User: The target is alpha-ribazole phosphatase: MTELHLVRHGPTHAKTMVGWSDLPADLSDTAALSRLSDVLPTDGIVISSDLTRTITTADAIQGSRTRLPHDADLREIHFGDWELKKFTDIEAEDPDRIRAYWEHPGDVRPPNGESWNDVTTRVDRGIDRLLTNHAGQKLIVVVHFGVILTQIQRAERLTASEVFAHRIDNLSVTSIHIDDDWSLKRINHIA

The starting design is a 65-residue minibinder: MEELIKRLRAILFPFFIADDELMIEFYRAAGDPKEVLEYLEKHKEEFRMQEKPIEEVKKELRKLA

Computed backbone of the complex, before any changes:
């Protein structure tokens, strides 16, 4: 049985679309980071995406745990031309595309960005590599809101619309146990 | 009430992915239909793209408030 513990990075405080834009996490709440580290398996293996906010969050909770090289397949949704824009600004520029992107998630893309299907395929590839290489181990994967949703969607066989109803807070843990089946054990656990 | 909050989460998800404070404020209000109605009115301009489905949920919330 493999354990997958998905951790959402610390807050950026952004009020814009943040995907591949490399904004830092606010890690000043050291008490919250300590509690988060304490609820993760002590024999867990830590990995993050290659974005700064996940790398530094992983650094903050790693302790004495083994650390794997970060993986670009675990990045957040690439919002392309929508990066660092407010939802209302994007709506003013291209109302039909942003509506289609969220109302019919699938193949619609932000210009120069990723569709929901693109990000699901990429993240599944990264996660499957981890599951193959670390079977029977406990993986602590420091990642992003969209990434965590792809794996909840996978584990529960949800539509994208159903998975978008989930709350995933910064510094939360979502845990999946994987053997022949995927068993979602907790979502959005705050220590 | 729980079903109405679930519907609102799905409707408001695009705004939450762009602004964590909107999500946090929503969940603070989610236990009380009157507070949810006030939250939706406070952020009406931000949520304008979803005005129609939001108004349908607001009709049901008013029955509980």
């Amino acid at each position: 049985m493999t354990e997958l513990h998905l951790v959402r990075h610390g807050p950026t405080h952004a009020k814009t679309m943040v995907g591949w834009s490399d904004l830092p996490a606010d890690l000043s709440d050291t008490a919250a980071l300590s509690r988060l580290s304490d609820v993760l398996p002590t024999d867990g293996i830590v990995i993050s995406s290659d974005l700064t906010r996940t790398i530094t969050t992983a650094d903050a909770i790693q302790g004495s745990r083994t650390r794997l090289p970060h993986d670009a397949d675990l990045r957040e949704i690439h919002f392309g031309d929508w990066e660092l824009k407010k939802f209302t600004d994007i709506e003013a520029e291209d109302p039909d595309r942003i509506r289609a992107y969220w109302e019919h998630p699938g193949d619609v893309r932000p210009p120069n960005g990723e569709s929901w299907n693109d990000v699901t395929t990429r993240v599944d590839r990264g996660i499957d590599r981890l599951l193959t290489n670390h079977a029977g181990q406990k993986l602590i994967v420091v990642v992003h809101f969209g990434v965590i949703l792809t794996q909840i969607q996978r584990a529960e066989r949800l539509t994208a619309s159903e998975v978008f109803a989930h709350r995933i807070d910064n510094l939360s843990v979502t845990s999946i146990h994987i053997d022949d089946d995927w068993s979602l054990k907790r979502i959005n656990h705050i220590a | 009430m729980e079903e109405l909050i679930k519907r609102l989460r799905a409707i408001l998800f695009p705004f939450f992915i762009a602004d964590d404070e909107l999500m946090i404020e929503f969940y603070r209000a989610a236990g009380d239909p009157k507070e949810v109605l006030e939250y939706l009115e406070k952020h009406k301009e931000e949520f304008r793209m979803q005005e129609k489905p939001i108004e349908e949920v607001k009709k049901e919330l008013r029955k509980l408030a």

What is the site like?

Advisor: The target offers a largely aromatic surface, including F79, F87, W102, F145 and F164, along with charged residues such as R8, K15, E91, R99 and R167. The binder meets it with its first two helices, the short loop between them and a later loop. All structures and binding effects here come from computation, not from measurement.

User: In the first round, what does K6→E in the binder's first helix do?

Advisor: Predicted affinity falls. K6 only grazes target A165, and the glutamate variant has no reliably modelled placement. The edit reverses a charge, but so faint a contact does not explain the loss. The starting sequence remains the working design, the one each new edit is made on and compared with.

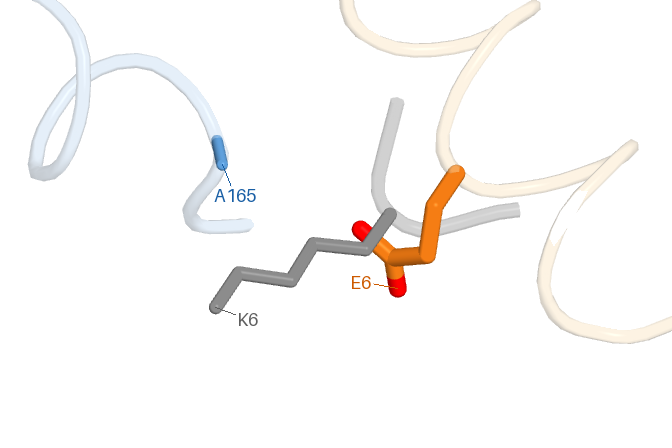
Binder edit K6→E is shown near target A165, with the old side chain gray, the new one orange and the target blue. The close-ups each come from a single predicted structure, whose polar contacts are dashed; some don't hold up in repeat predictions, and the text doesn't count them.

User: What about F16→I, further along that helix?

Advisor: It brings a large fall in predicted affinity. F16 makes only glancing contact with target F145, yet with isoleucine the binding arrangement becomes uncertain. The ring may support the binder's own fold, though the interface contacts cannot establish that. F16 stays.

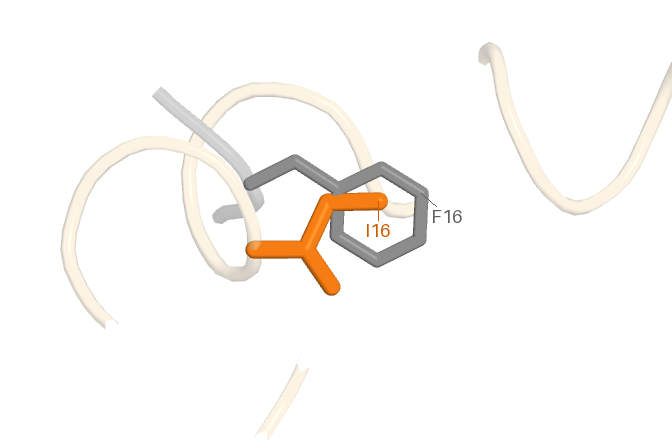
Binder edit F16→I is shown with no target residue near enough to draw.

User: Back at binder position 6, how does K6→L fare?

Advisor: Predicted affinity falls, so lysine is kept. Its light touch on target A165 gives way to a complex that cannot be modelled with confidence. Both an acidic and a hydrophobic replacement do worse, which may mean the positive charge is useful, although no salt bridge is seen.

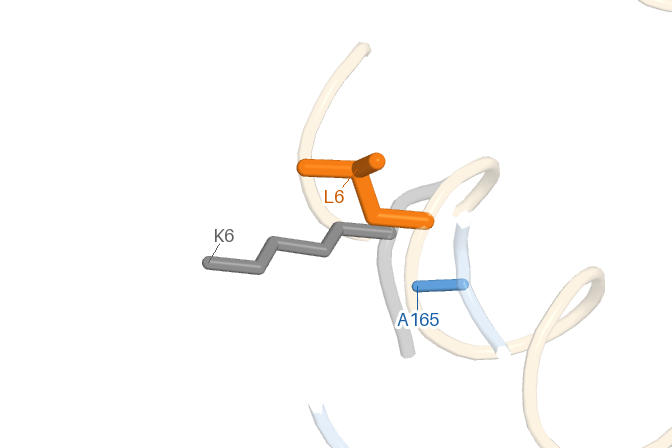
Binder edit K6→L appears beside target A165.

User: And M49→E, in the binder's later loop?

Advisor: Predicted affinity falls sharply. M49 lies against target F87, E91, I98 and R99, and forms backbone hydrogen bonds with E91 and R99. The variant has no dependable pose, but a carboxylate plausibly suits this partly greasy patch poorly, especially beside acidic E91. The edit is dropped.

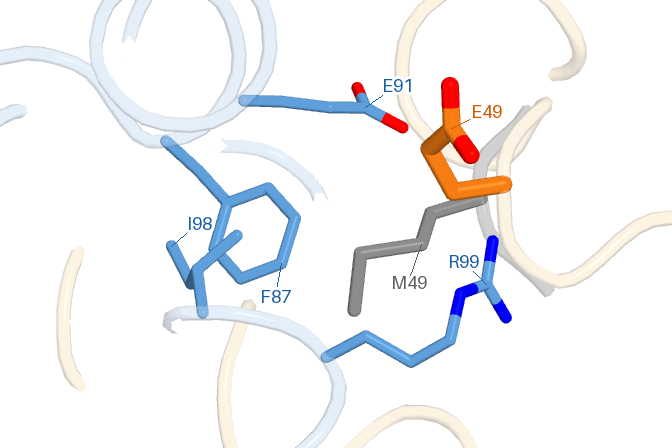
Binder edit M49→E is laid onto the earlier design's pose, with target F87, E91, I98 and R99.

User: What happens with P14→W in the first helix?

Advisor: Predicted affinity rises greatly, and this becomes the working design. Proline touches target F87 and W102; tryptophan keeps both and also reaches I77, F79, Y101 and F164. Its broad ring probably fills aromatic space that proline leaves empty, and removing proline may also help the helix.

Nearby contacts shift too. Target W102 loses binder F13 and I17 but gains M49 and Q50, while target F87 trades binder M49 for A18.

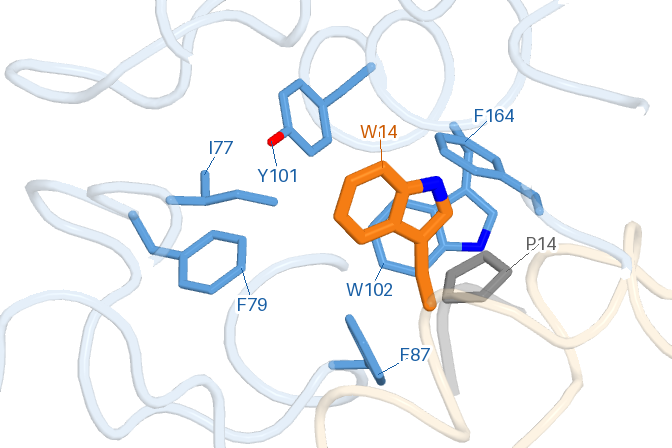
Binder edit P14→W is shown among target I77, F79, F87, Y101, W102 and F164.

User: With W14 in place, what does A18→G do at the end of that helix?

Advisor: There is a steep fall in predicted affinity. Both residues form a backbone-to-backbone hydrogen bond with target T16, but glycine loses alanine's packing against T16, M17 and F87. Elsewhere, binder I17 gains target F79, and binder M49 swaps target W102 for F87. The missing methyl group and a looser backbone are likely causes, and A18 is retained.

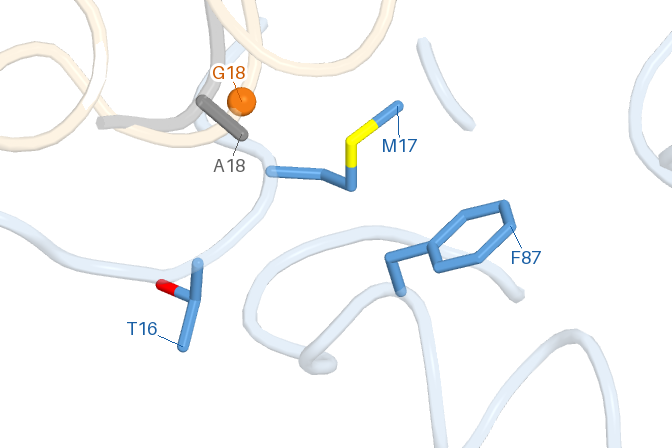
Binder edit A18→G is drawn with target T16, M17 and F87.

User: How does the round with D20→W, in the second helix, turn out?

Advisor: Predicted affinity falls a long way. D20 forms a salt bridge with target R8, which a neutral tryptophan cannot make. The variant's placement is uncertain, so the lost charge, the added bulk or both could be responsible. The working design keeps D20.

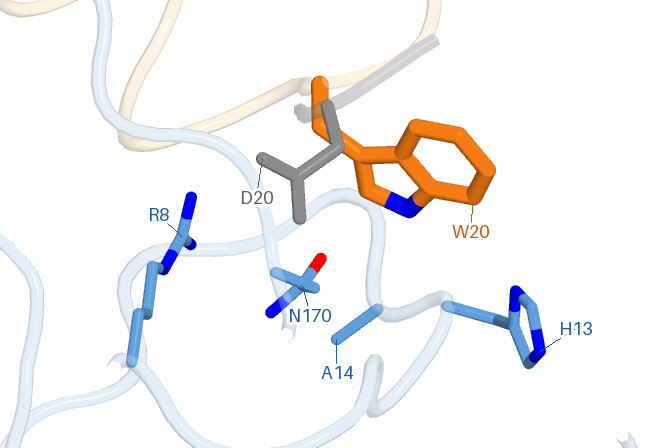
Binder edit D20→W appears with target R8, H13, A14 and N170.

User: What comes of I17→D in the first helix?

Advisor: A large fall in predicted affinity rules it out. In the working design I17 rests against target F145, whereas the aspartate variant yields no trustworthy pose. Burying a charge beside that ring would probably cost favorable interactions with water and return little.

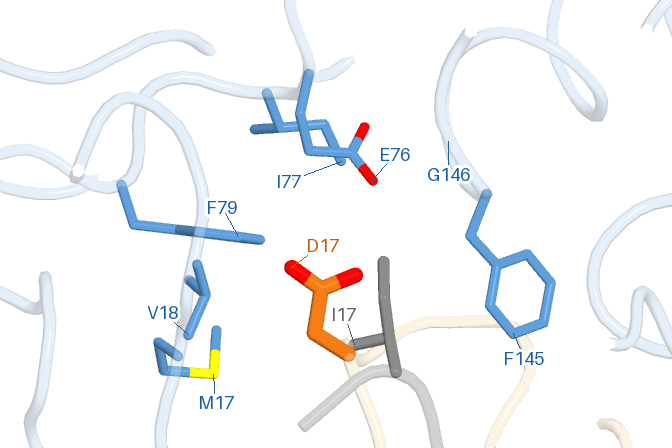
Binder edit I17→D is overlaid on the earlier design's pose, among target residues including E76, I77, F79 and F145.

User: And I17→F at the same position?

Advisor: Predicted affinity rises, and F17 joins W14 in the working design. Phenylalanine preserves the contact with target F145 and extends to E76, I77 and F79. Taken with the aspartate result, this suggests a pocket that prefers a nonpolar side chain and has more room than isoleucine uses.

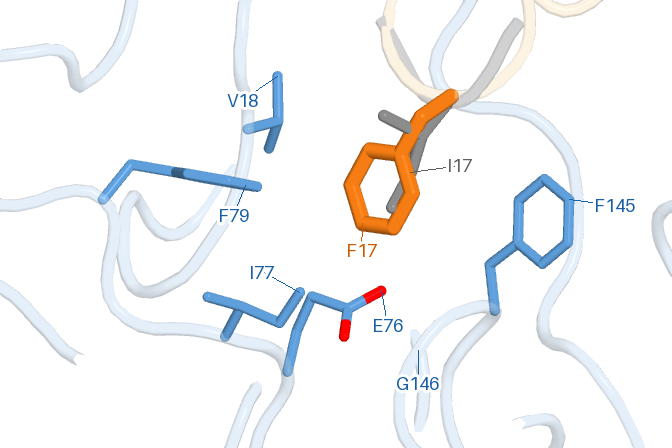
Binder edit I17→F is shown with target V18, E76, I77, F79, F145 and G146.

User: One helical turn earlier, what is the effect of F13→I?

Advisor: Predicted affinity falls heavily. F13 nestles against target F145, L149 and F164, while isoleucine holds the two rings but misses L149. Binder F17 also shifts, gaining target G146 and losing E76. The shorter, branched side chain seems to fill this space poorly, so F13 stays.

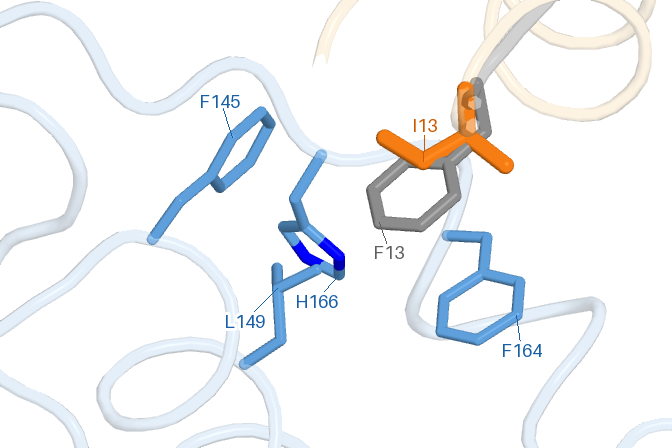
Binder edit F13→I is drawn beside target F145, L149, F164 and H166.

User: What about A10→G, also in the first helix?

Advisor: Predicted affinity is about the same. Alanine just brushes target S161, F164 and A165, and glycine makes no consistent contact. This methyl group appears to matter much less than the one on binder A18. With no clear gain, the working design keeps A10.

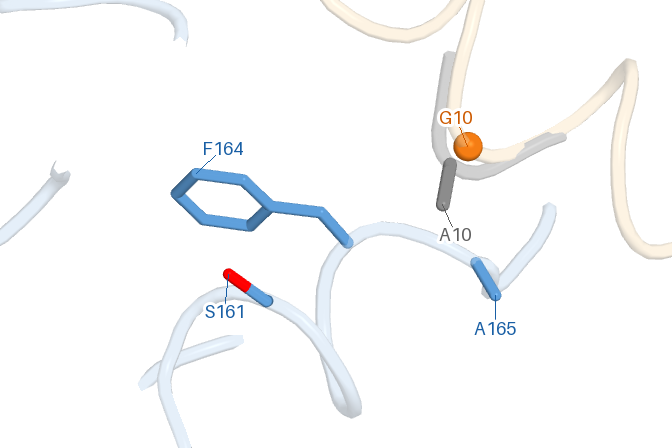
Binder edit A10→G appears near target S161, F164 and A165.

User: In the later loop, how does Q50→L do?

Advisor: It leaves predicted affinity essentially unchanged. Leucine leans on target W102 just as glutamine does, while binder A18 loses its contact with target F87. A greasier side chain finds no new partner here, and the edit is not carried forward.

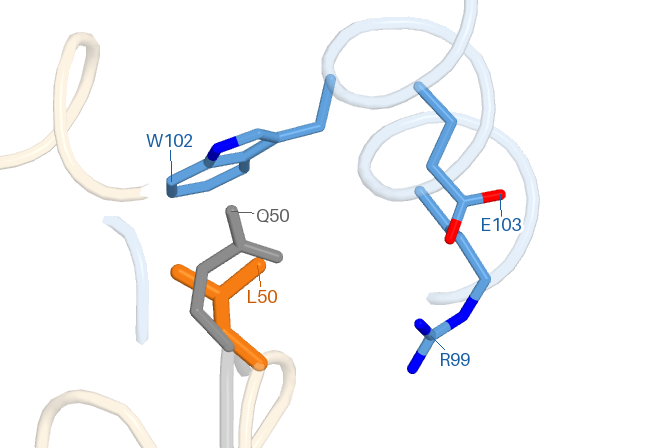
Binder edit Q50→L is shown with target R99, W102 and E103.

User: And its isomer, with Q50→I?

Advisor: Again predicted affinity holds roughly level. Isoleucine keeps the contact with target W102, which gains binder P53 but loses binder F15, and binder A18 parts from target F87. These exchanges may offset one another. Neither hydrophobic replacement offers an advantage, so Q50 remains.

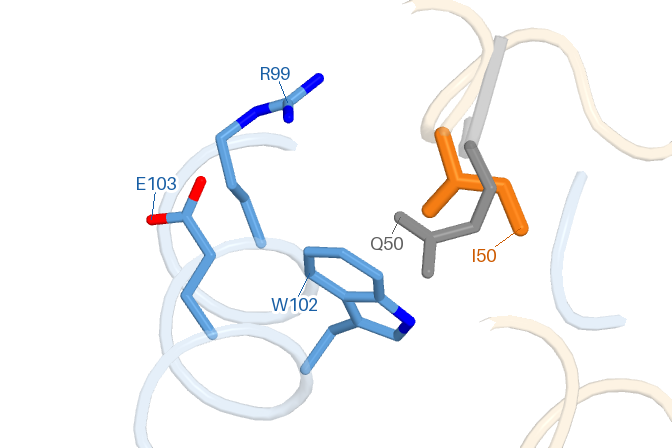
Binder edit Q50→I is drawn alongside target R99, W102 and E103.

User: Returning to the first helix, what does F13→M give?

Advisor: Predicted affinity falls, though less than with isoleucine. Methionine touches target F145, L149 and F164, as phenylalanine does, but binder M23 loses its contact with target F145. A flexible chain can apparently reach the same partners without matching the fit of a flat ring. F13 is kept.

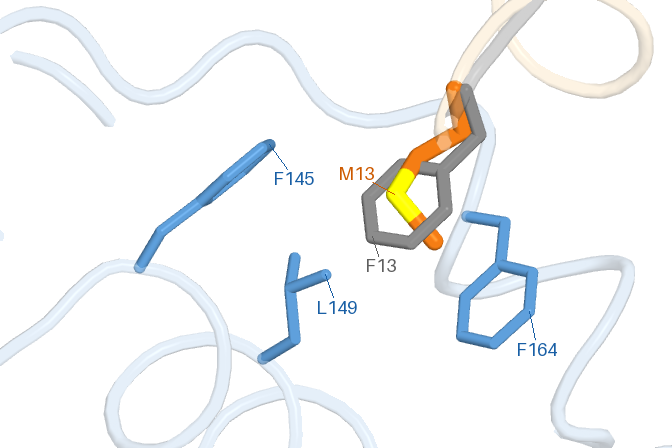
Binder edit F13→M appears among target F145, L149 and F164.

User: What does M49→E do now that the binder carries W14 and F17?

Advisor: Predicted affinity falls sharply here too. Methionine contacts target E91, I98, R99 and W102, with a backbone hydrogen bond to R99. Glutamate stays against E91 and forms a salt bridge with R99, but gives up the rest. Binder R48 also loses its salt bridge with target E91, and binder A18 and M23 lose target F87 and F145, respectively. The new charge pair seems too little to repay all this, and M49 stays.

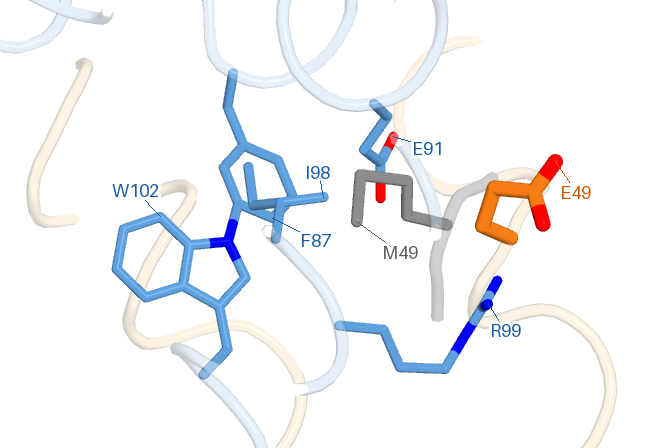
Binder edit M49→E is shown with target F87, E91, I98, R99 and W102.

User: How does the round with W14→T in the first helix go?

Advisor: The fall in predicted affinity is large. Threonine retains target F87 and W102, the partners proline had, but loses I77, F79, Y101 and F164. Binder F13 and F17 pick up target W102, and F17 adds G146, while binder F15, A18 and M23 each lose a contact. This suggests that tryptophan's benefit comes from its large ring more than from simply removing proline. W14 remains.

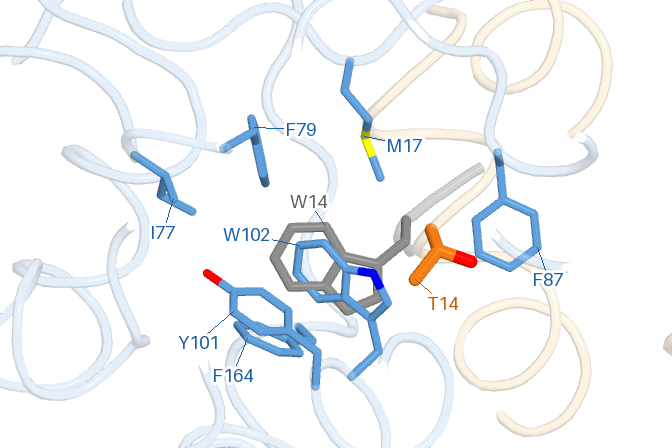
Binder edit W14→T is drawn among target M17, I77, F79, F87, Y101, W102 and F164.

User: What about Y27→E in the second helix?

Advisor: Predicted affinity rises, and E27 enters the working design. Tyrosine lies against target R167; glutamate maintains that contact and adds a salt bridge. Binder R9 loses its hydrogen bond to the backbone of target A165, but pairing opposite charges appears to outweigh that loss.

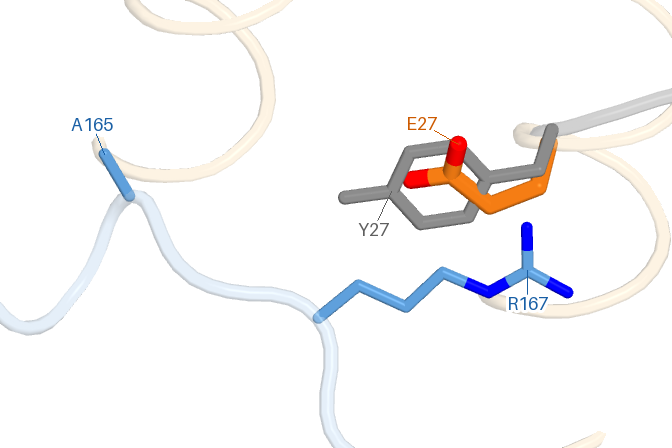
Binder edit Y27→E appears with target A165 and R167.

User: Which design comes out best overall?

Advisor: The one combining P14→W, I17→F and Y27→E, whose predicted affinity is far above the starting design's and whose interface is modelled with confidence.

Its sequence is: MEELIKRLRAILFWFFFADDELMIEFERAAGDPKEVLEYLEKHKEEFRMQEKPIEEVKKELRKLA

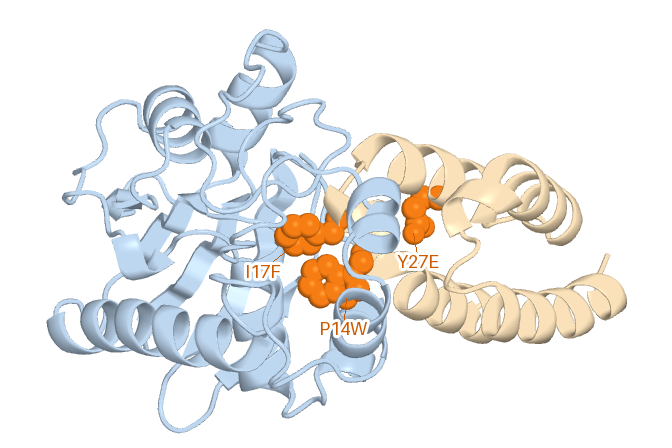
The whole final complex is shown with the target pale blue, the binder pale orange and the side chains that differ from the start as orange spheres.

User: So what does this target want from a binder?

Advisor: The predictions favor an aromatic core on the binder's first helix. F13 meets target F145, L149 and F164; W14 spans target I77, F79, Y101, W102 and F164; and F17 fits against target E76, I77, F79 and F145. Beside them, binder A18 supplies a small packing group and a backbone hydrogen bond at target T16. In the later loop, the long, nonpolar M49 suits the patch around target I98 and W102.

Around that core, the predictions favor acidic residues facing the target's basic ones: binder D20 with R8, and binder E27 with R167. Binder D19 also pairs with target K15, though no round tests it.

They disfavor smaller side chains at binder positions 13 and 14, glycine at 18, tryptophan at 20, and acids at 17 or 49, even where a salt bridge forms. Binder positions 10 and 50 tolerate the replacements tried. Light contact alone does not make a position free to change, however: binder K6 and F16 hardly meet the target, yet predicted affinity falls with each edit tried there.